The target is a PTS EIIA type-1 domain-containing protein from Lactobacillaceae, possibly just one domain of it. The binding site spans a helix, nearby loops and exposed strands, and the binder is a 63-residue miniprotein.

Target sequence: MMKLFQRKRTVTLAAPVNGMYVDLRKASETAITAGFAVEPMEGEIHAPIAGQITAVTAQTVTIAADFGCDYLVQIGDLTANLDDQVVNWQVAVGDAVSADVILANVSIDAIHAANQSALVTCGLIGKQAADFEISQTGLISQGNQLATLKIKA

Starting binder: MEKVKAKVKEYYASGTSYSKEFEVTLEEAEKYIEHLKKRKSVNFEVYIKPEGDYPYYKVIIEN

Here is the predicted structure of the unmutated complex.
């Protein structure tokens, strides 16, 4: 019998914004199954991974990436009902994005003045990762490779 | 580097406040404080509560 290995697919997620690392389990409620959050120091939010934008809501975008995997970028708590005065998406459904392109401008002060969370949460949705690892915590620079996921082919 | 808990409370002119907590080095907390000083119309308090015998201190910034 020929020896077959299941291919491991490695995906990295970049930090979407300068800020402070927050563990996903301490972040806003989310559909993300493997990911992280950042308490932003700046309102310019960048794509954590390359792909195609397949959904945009008031507070989220969905990026379809390699291996049939979808990734979510979520601004704050979805129950806050933030609007386009506060979350200004710079992308639309159908756009191809590279990692680190600008996705949104966010008015952090307006969110906090309303006693709402501005956490930027991102990660895998719709399936479970085979493995997940965070490379860095604390003060995070936008674009740093912050999370590594393993995906079953 | 040793991590400590830093609590940050932001106060807005409306009377609203917003609180958050981080596990960071003192250097990282200081960088965050410098960032907060640049935000207009925001007053904030930062409490550093290290474990063990390390110094505990409070910073108040009024803008």

The binder's first two strands reach the target's His112, Ala113, Glu39 and Met20, while its helix lies against target Met41 and Leu139. All structures and binding changes here are computed, and none has been confirmed by measurement.

## Lysine at 39

Which way does Arg39Lys shift affinity? Predicted affinity drops. Arg39, in a binder loop, forms a salt bridge with target Asp109, and the variant cannot be placed confidently. Lysine keeps the charge, so arginine's reach or forked tip probably matters.

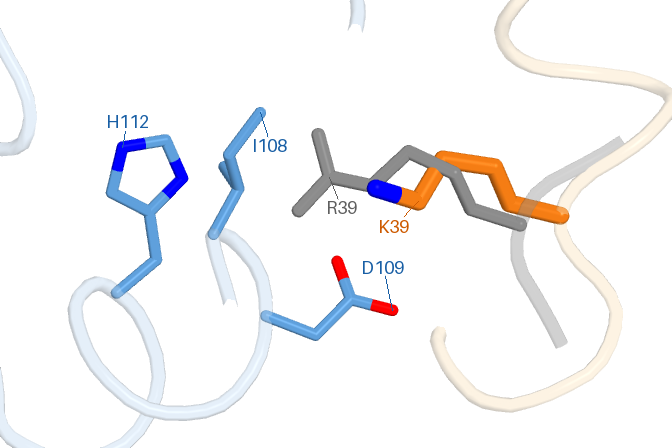
Arg39Lys laid onto the earlier pose near target Ile108, Asp109 and His112, with old side chains gray, new ones orange and target residues blue. These views use one predicted model apiece and draw its polar contacts as dashes; the text goes by what most predictions agree on, which may be fewer bonds.

## Tyrosine at 23

What does Glu23Tyr do to binding? Little, by prediction. The second-strand glutamate only grazes target Gly138, and tyrosine finds no lasting partner. Binder Tyr12 gains packing against target Asp109, but the starting design stays.

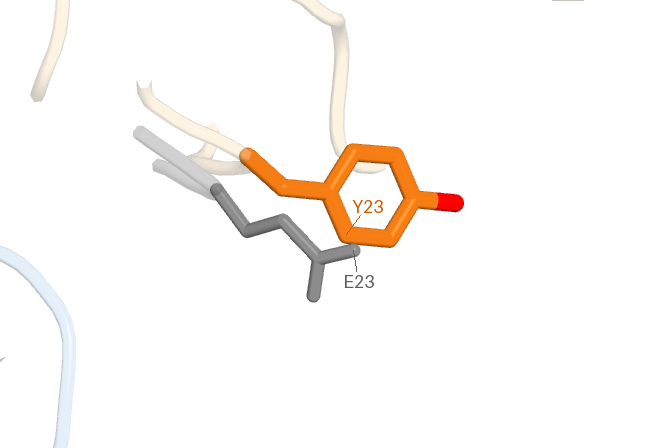
Glu23Tyr, with no target residue near enough to draw.

## Positions 3, 28 and 35

Do Lys3Thr, Glu28His and His35Gly disrupt association? Yes, in the model, and the pose becomes uncertain. Loop residue Lys3 hydrogen-bonds to target Thr137. From the helix, Glu28 and His35 hydrogen-bond to the target backbone at Leu139 and Met41, respectively. Glycine also tends to destabilize helices, but no substitution can be singled out.

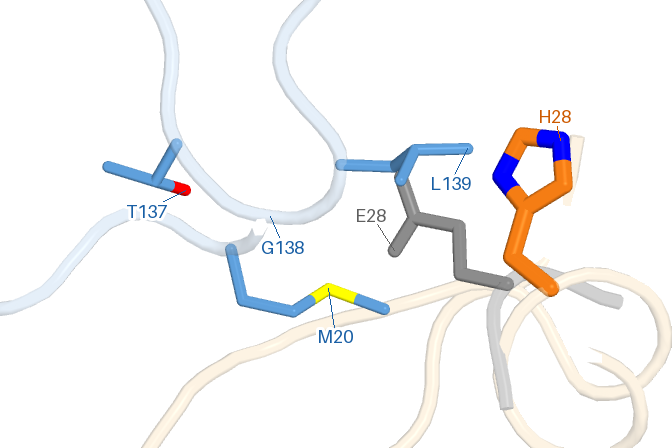
Glu28His beside target Met20, Thr137, Gly138 and Leu139.

## Positions 12, 16 and 35

How do Tyr12Phe, Thr16Ser and His35Tyr affect binding strength? Predicted strength increases, making this the best design so far. On the first strand, Phe12 still packs against target His112 and Ala113, and on the second, Ser16 keeps the hydrogen bond to Ala113's backbone. Tyr35 gives up histidine's hydrogen bond but still rests on target Met41. A larger ring may suit that methionine, though the credit belongs to the set.

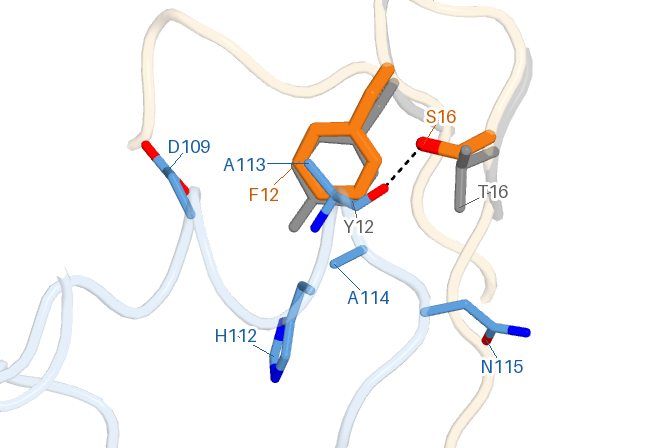
Tyr12Phe and Thr16Ser near target Asp109, His112, Ala113 and Asn115.

## Positions 10 and 35

How do Glu10Asp and Tyr35Ser alter recognition of the target? Modelled recognition worsens sharply, leaving no reliable pose. Aspartate may be too short for the hydrogen bond that first-strand Glu10 makes to target His112, and serine has no ring to cover target Met41. Either could be responsible.

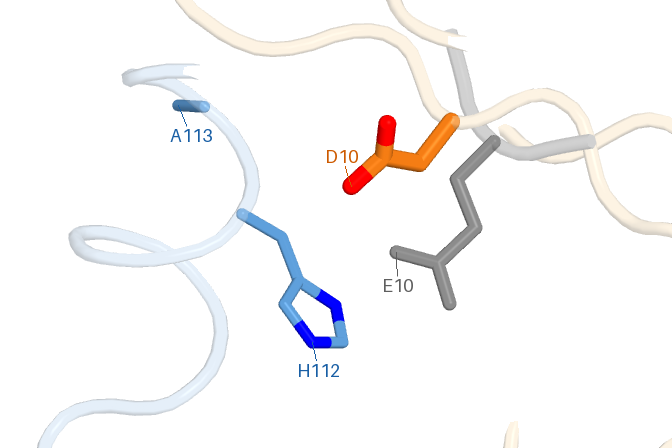
Glu10Asp laid onto the earlier pose beside target His112 and Ala113.

## Leucine at 22

Is Phe22Leu better, worse or a tie? Better, by prediction, and it is carried forward. Leucine keeps the second strand's packing against target Met20 and Glu39. Binder Glu23 gains a salt bridge to target Lys26, and binder Glu28 now touches Met20, suggesting that the smaller side chain lets its neighbors settle closer.

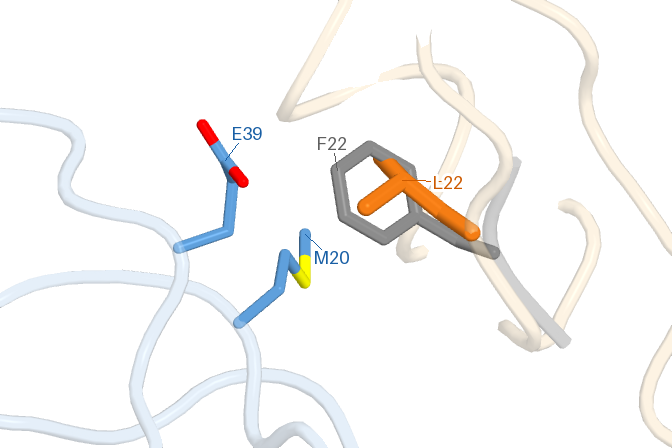
Phe22Leu against target Met20 and Glu39.

## Tyrosine at 3

In which direction does Lys3Tyr move affinity? Downward, as computed. Tyrosine retains the hydrogen bond to target Thr137, but binder Leu22 loses its packing on target Met20, as does binder Glu28 on target Leu139. The bulky ring may push this edge out of place.

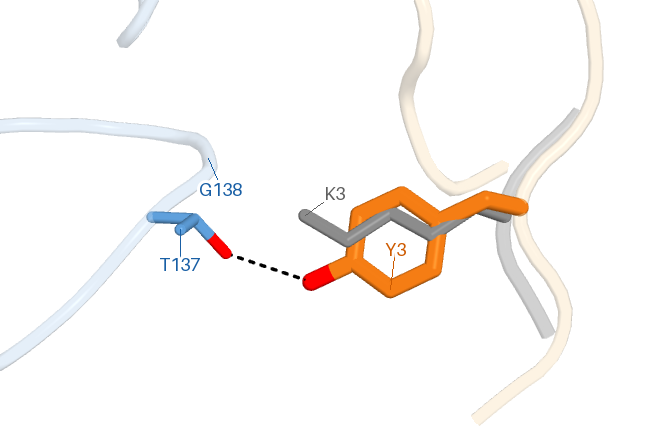
Lys3Tyr near target Thr137 and Gly138.

## Methionine at 39

What does Arg39Met mean for binding? It is predicted to impair it severely, with no dependable pose. In the best design so far, Arg39 pairs with target Asp109 and hydrogen-bonds to target His112. Methionine is long but uncharged, so, given the lysine result, neither length nor charge alone seems sufficient.

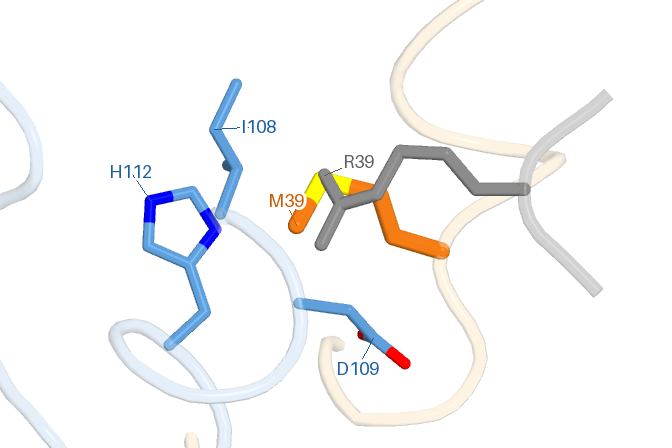
Arg39Met near target Ile108, Asp109 and His112.

## Serine at 12

Does Phe12Ser disrupt association? Yes, heavily, in the prediction. The ring covers target Asp109, His112 and Ala113, whereas serine only brushes Ala113 and Asn115. Binder Ser16 loses its hydrogen bond, and binder Tyr18 and Leu22 lose some packing. New contacts elsewhere do not compensate, suggesting that the ring seats these strands.

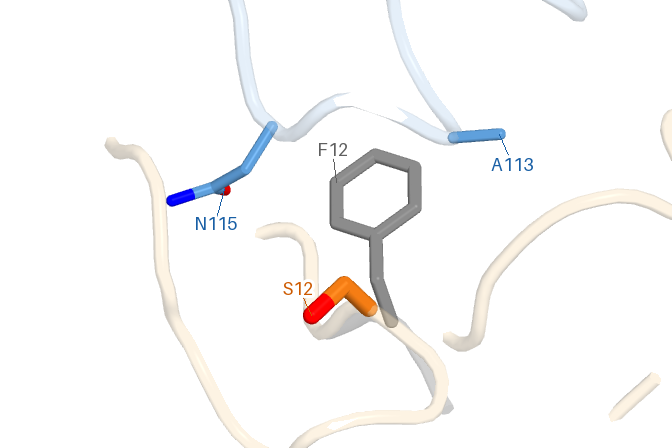
Phe12Ser near target Ala113 and Asn115, with the old binder laid onto the new pose.

## Valine at 16

What is the impact of Ser16Val on binding strength? Predicted strength is about the same, so serine stays. Valine trades the hydrogen bond to target Ala113 for packing against Ala113 and Asn115, apparently an even exchange.

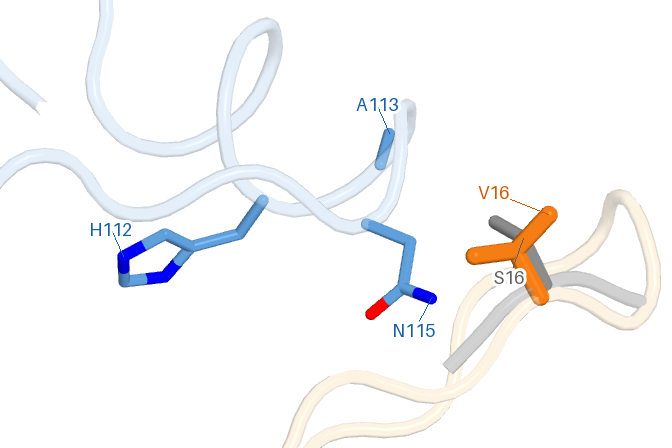
Ser16Val beside target His112, Ala113 and Asn115.

## Positions 20 and 31

How do Lys20Leu and Lys31Ile change recognition? Modelled recognition improves, and both are kept. Leu20, on the second strand, packs against target Glu39 without lysine's salt bridge, while Ile31, on the helix, still meets target Leu139. Exposed salt bridges often contribute little, and nonpolar side chains may cover these spots better, though neither substitution is tested alone.

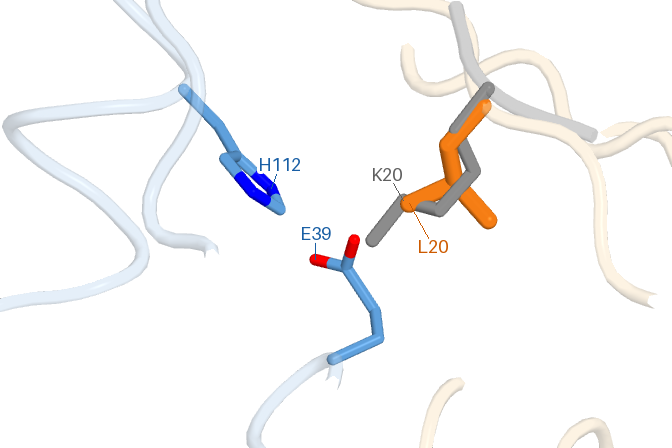
Lys20Leu near target Glu39 and His112.

## Positions 3, 23 and 28

Is the variant with Lys3His, Glu23Ile and Glu28Leu better, worse or tied? Far worse, as computed, with no trustworthy pose. Isoleucine cannot form the salt bridge to target Lys26, leucine's side chain cannot hydrogen-bond to target Leu139, and histidine may miss target Thr137. Their separate effects are unknown.

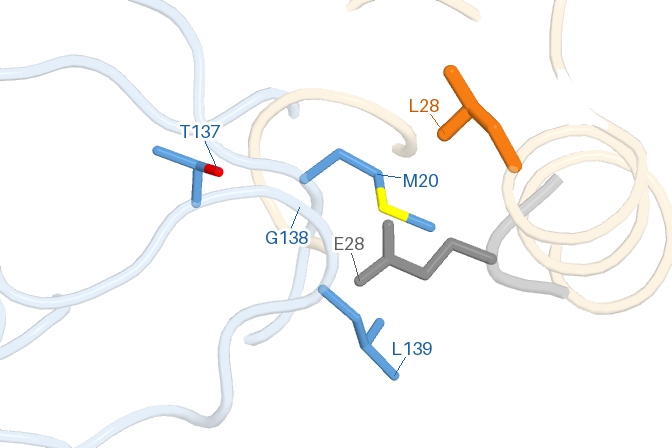
Glu28Leu laid onto the earlier pose near target Met20, Thr137, Gly138 and Leu139.

## Positions 16, 17 and 24

Where do Ser16Tyr, Ser17Arg and Val24Trp take affinity? Steeply down, by prediction, and the pose is unresolved. Ser16 bonds to target Ala113, Ser17 skims target His112 and Asn115, and Val24 packs on target Met20. Each substitution enlarges a second-strand side chain, so crowding is plausible, though its location is unclear.

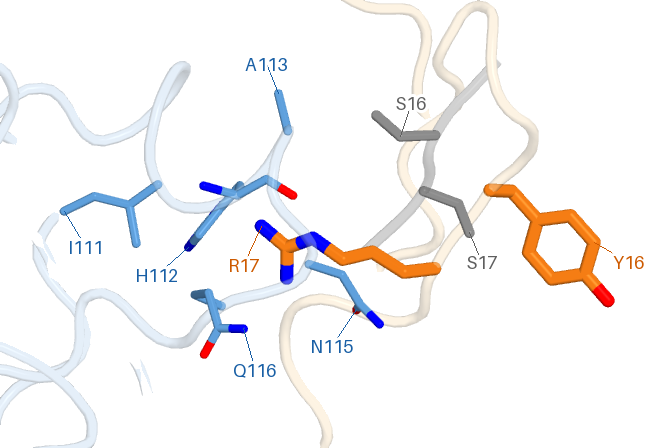
Ser17Arg and Ser16Tyr laid onto the earlier pose near target His112, Ala113, Asn115 and Gln116.

## Positions 18, 41 and 47

What do Tyr18Phe, Ser41Asn and Tyr47Glu do to binding? No clear effect is predicted, and none is kept. The second-strand ring still packs on target His112 and Asn115 through Ser117. Loop position 41 still only grazes target Asp109, and third-strand position 47 has no stable contact. Binder Phe12 loses its packing on Asp109 without evident cost.

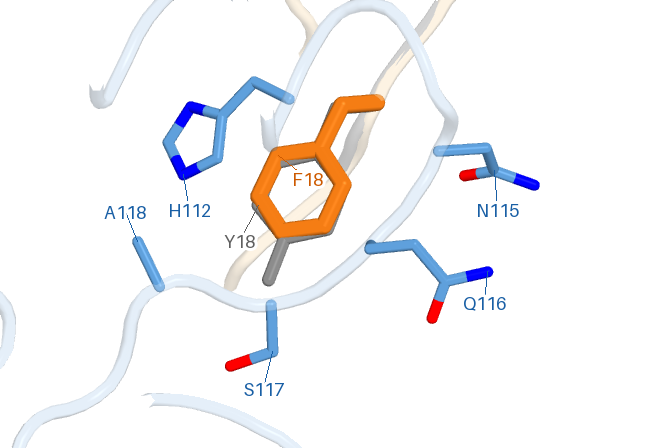
Tyr18Phe against target His112, Asn115, Gln116 and Ser117.

## Tyrosine at 7

Does Lys7Tyr disrupt association? No, modelled association is essentially unaffected. Neither side chain at this first-strand position holds a contact with the target, and lysine stays.

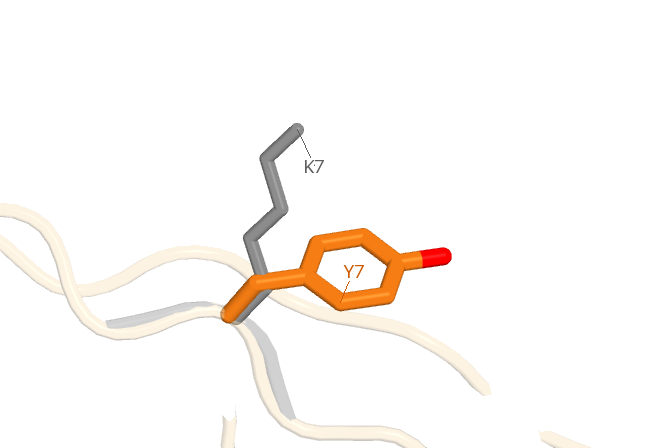
Lys7Tyr, with no target residue close enough to show.

## Asparagine at 41

How does Ser41Asn alone affect binding strength? Predicted strength hardly moves, so serine remains. Both small polar residues sit at the fringe of target Asp109, probably too loosely to matter.

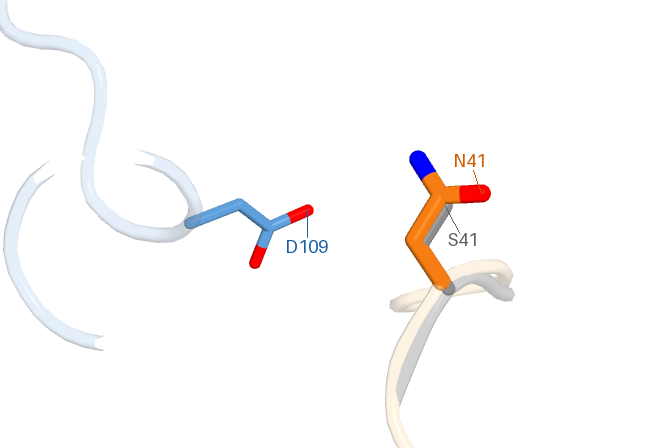
Ser41Asn near target Asp109.

## Phenylalanine at 18

How does Tyr18Phe alone alter recognition? Computed recognition is about unchanged, and tyrosine is retained. Both rings pack against target His112, Asn115, Gln116 and Ser117, so the hydroxyl appears dispensable.

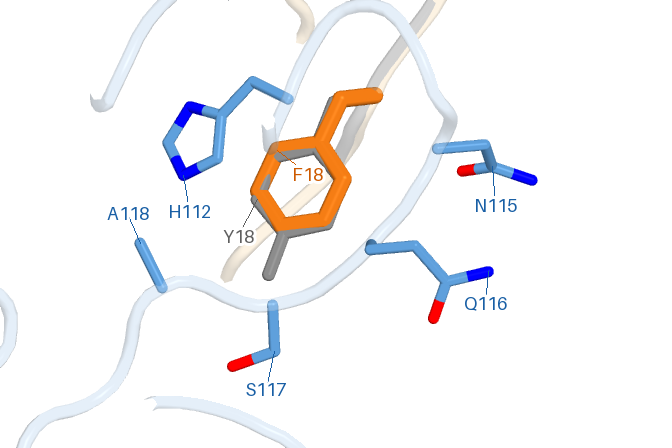
Tyr18Phe beside target His112, Asn115, Gln116 and Ser117.

## What the target wants

The best design overall carries Tyr12Phe, Thr16Ser, Lys20Leu, Phe22Leu, Lys31Ile and His35Tyr. It is predicted to bind far better than the starting design, with a confidently modelled interface.

Final binder: MEKVKAKVKEYFASGSSYSLELEVTLEEAEIYIEYLKKRKSVNFEVYIKPEGDYPYYKVIIEN

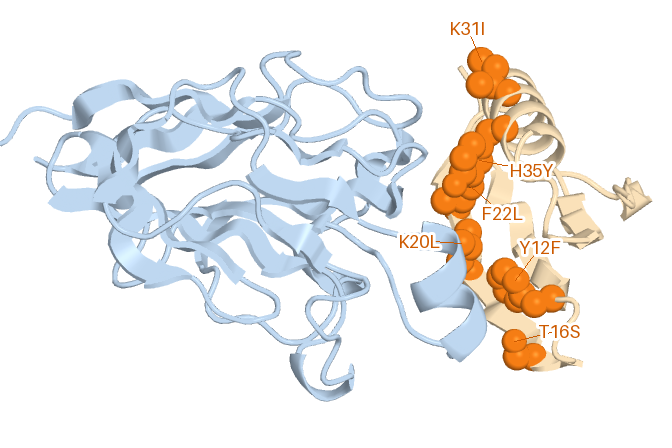
The final complex, with the target pale blue, the binder pale orange and side chains that differ from the start as orange spheres.

Around the target's Asp109, His112 and Ala113, the predictions favor arginine at binder position 39, aromatic rings at 12 and 18, and a small residue at 16. Across target Met20, Glu39, Met41 and Leu139, they favor nonpolar packing: leucine at 22 and, on evidence from combined substitutions, leucine at 20, isoleucine at 31 and tyrosine at 35. Binder Val24 and Tyr32 complete that surface.

The modelled polar links from binder Lys3, Glu10 and Glu28 look worth keeping, although the glutamates are changed only in combinations. Positions 7, 41 and 47 tolerate the substitutions tried. The predictions argue against replacing Arg39, shrinking Phe12 to serine, putting tyrosine at 3, or enlarging positions 16, 17 and 24 together.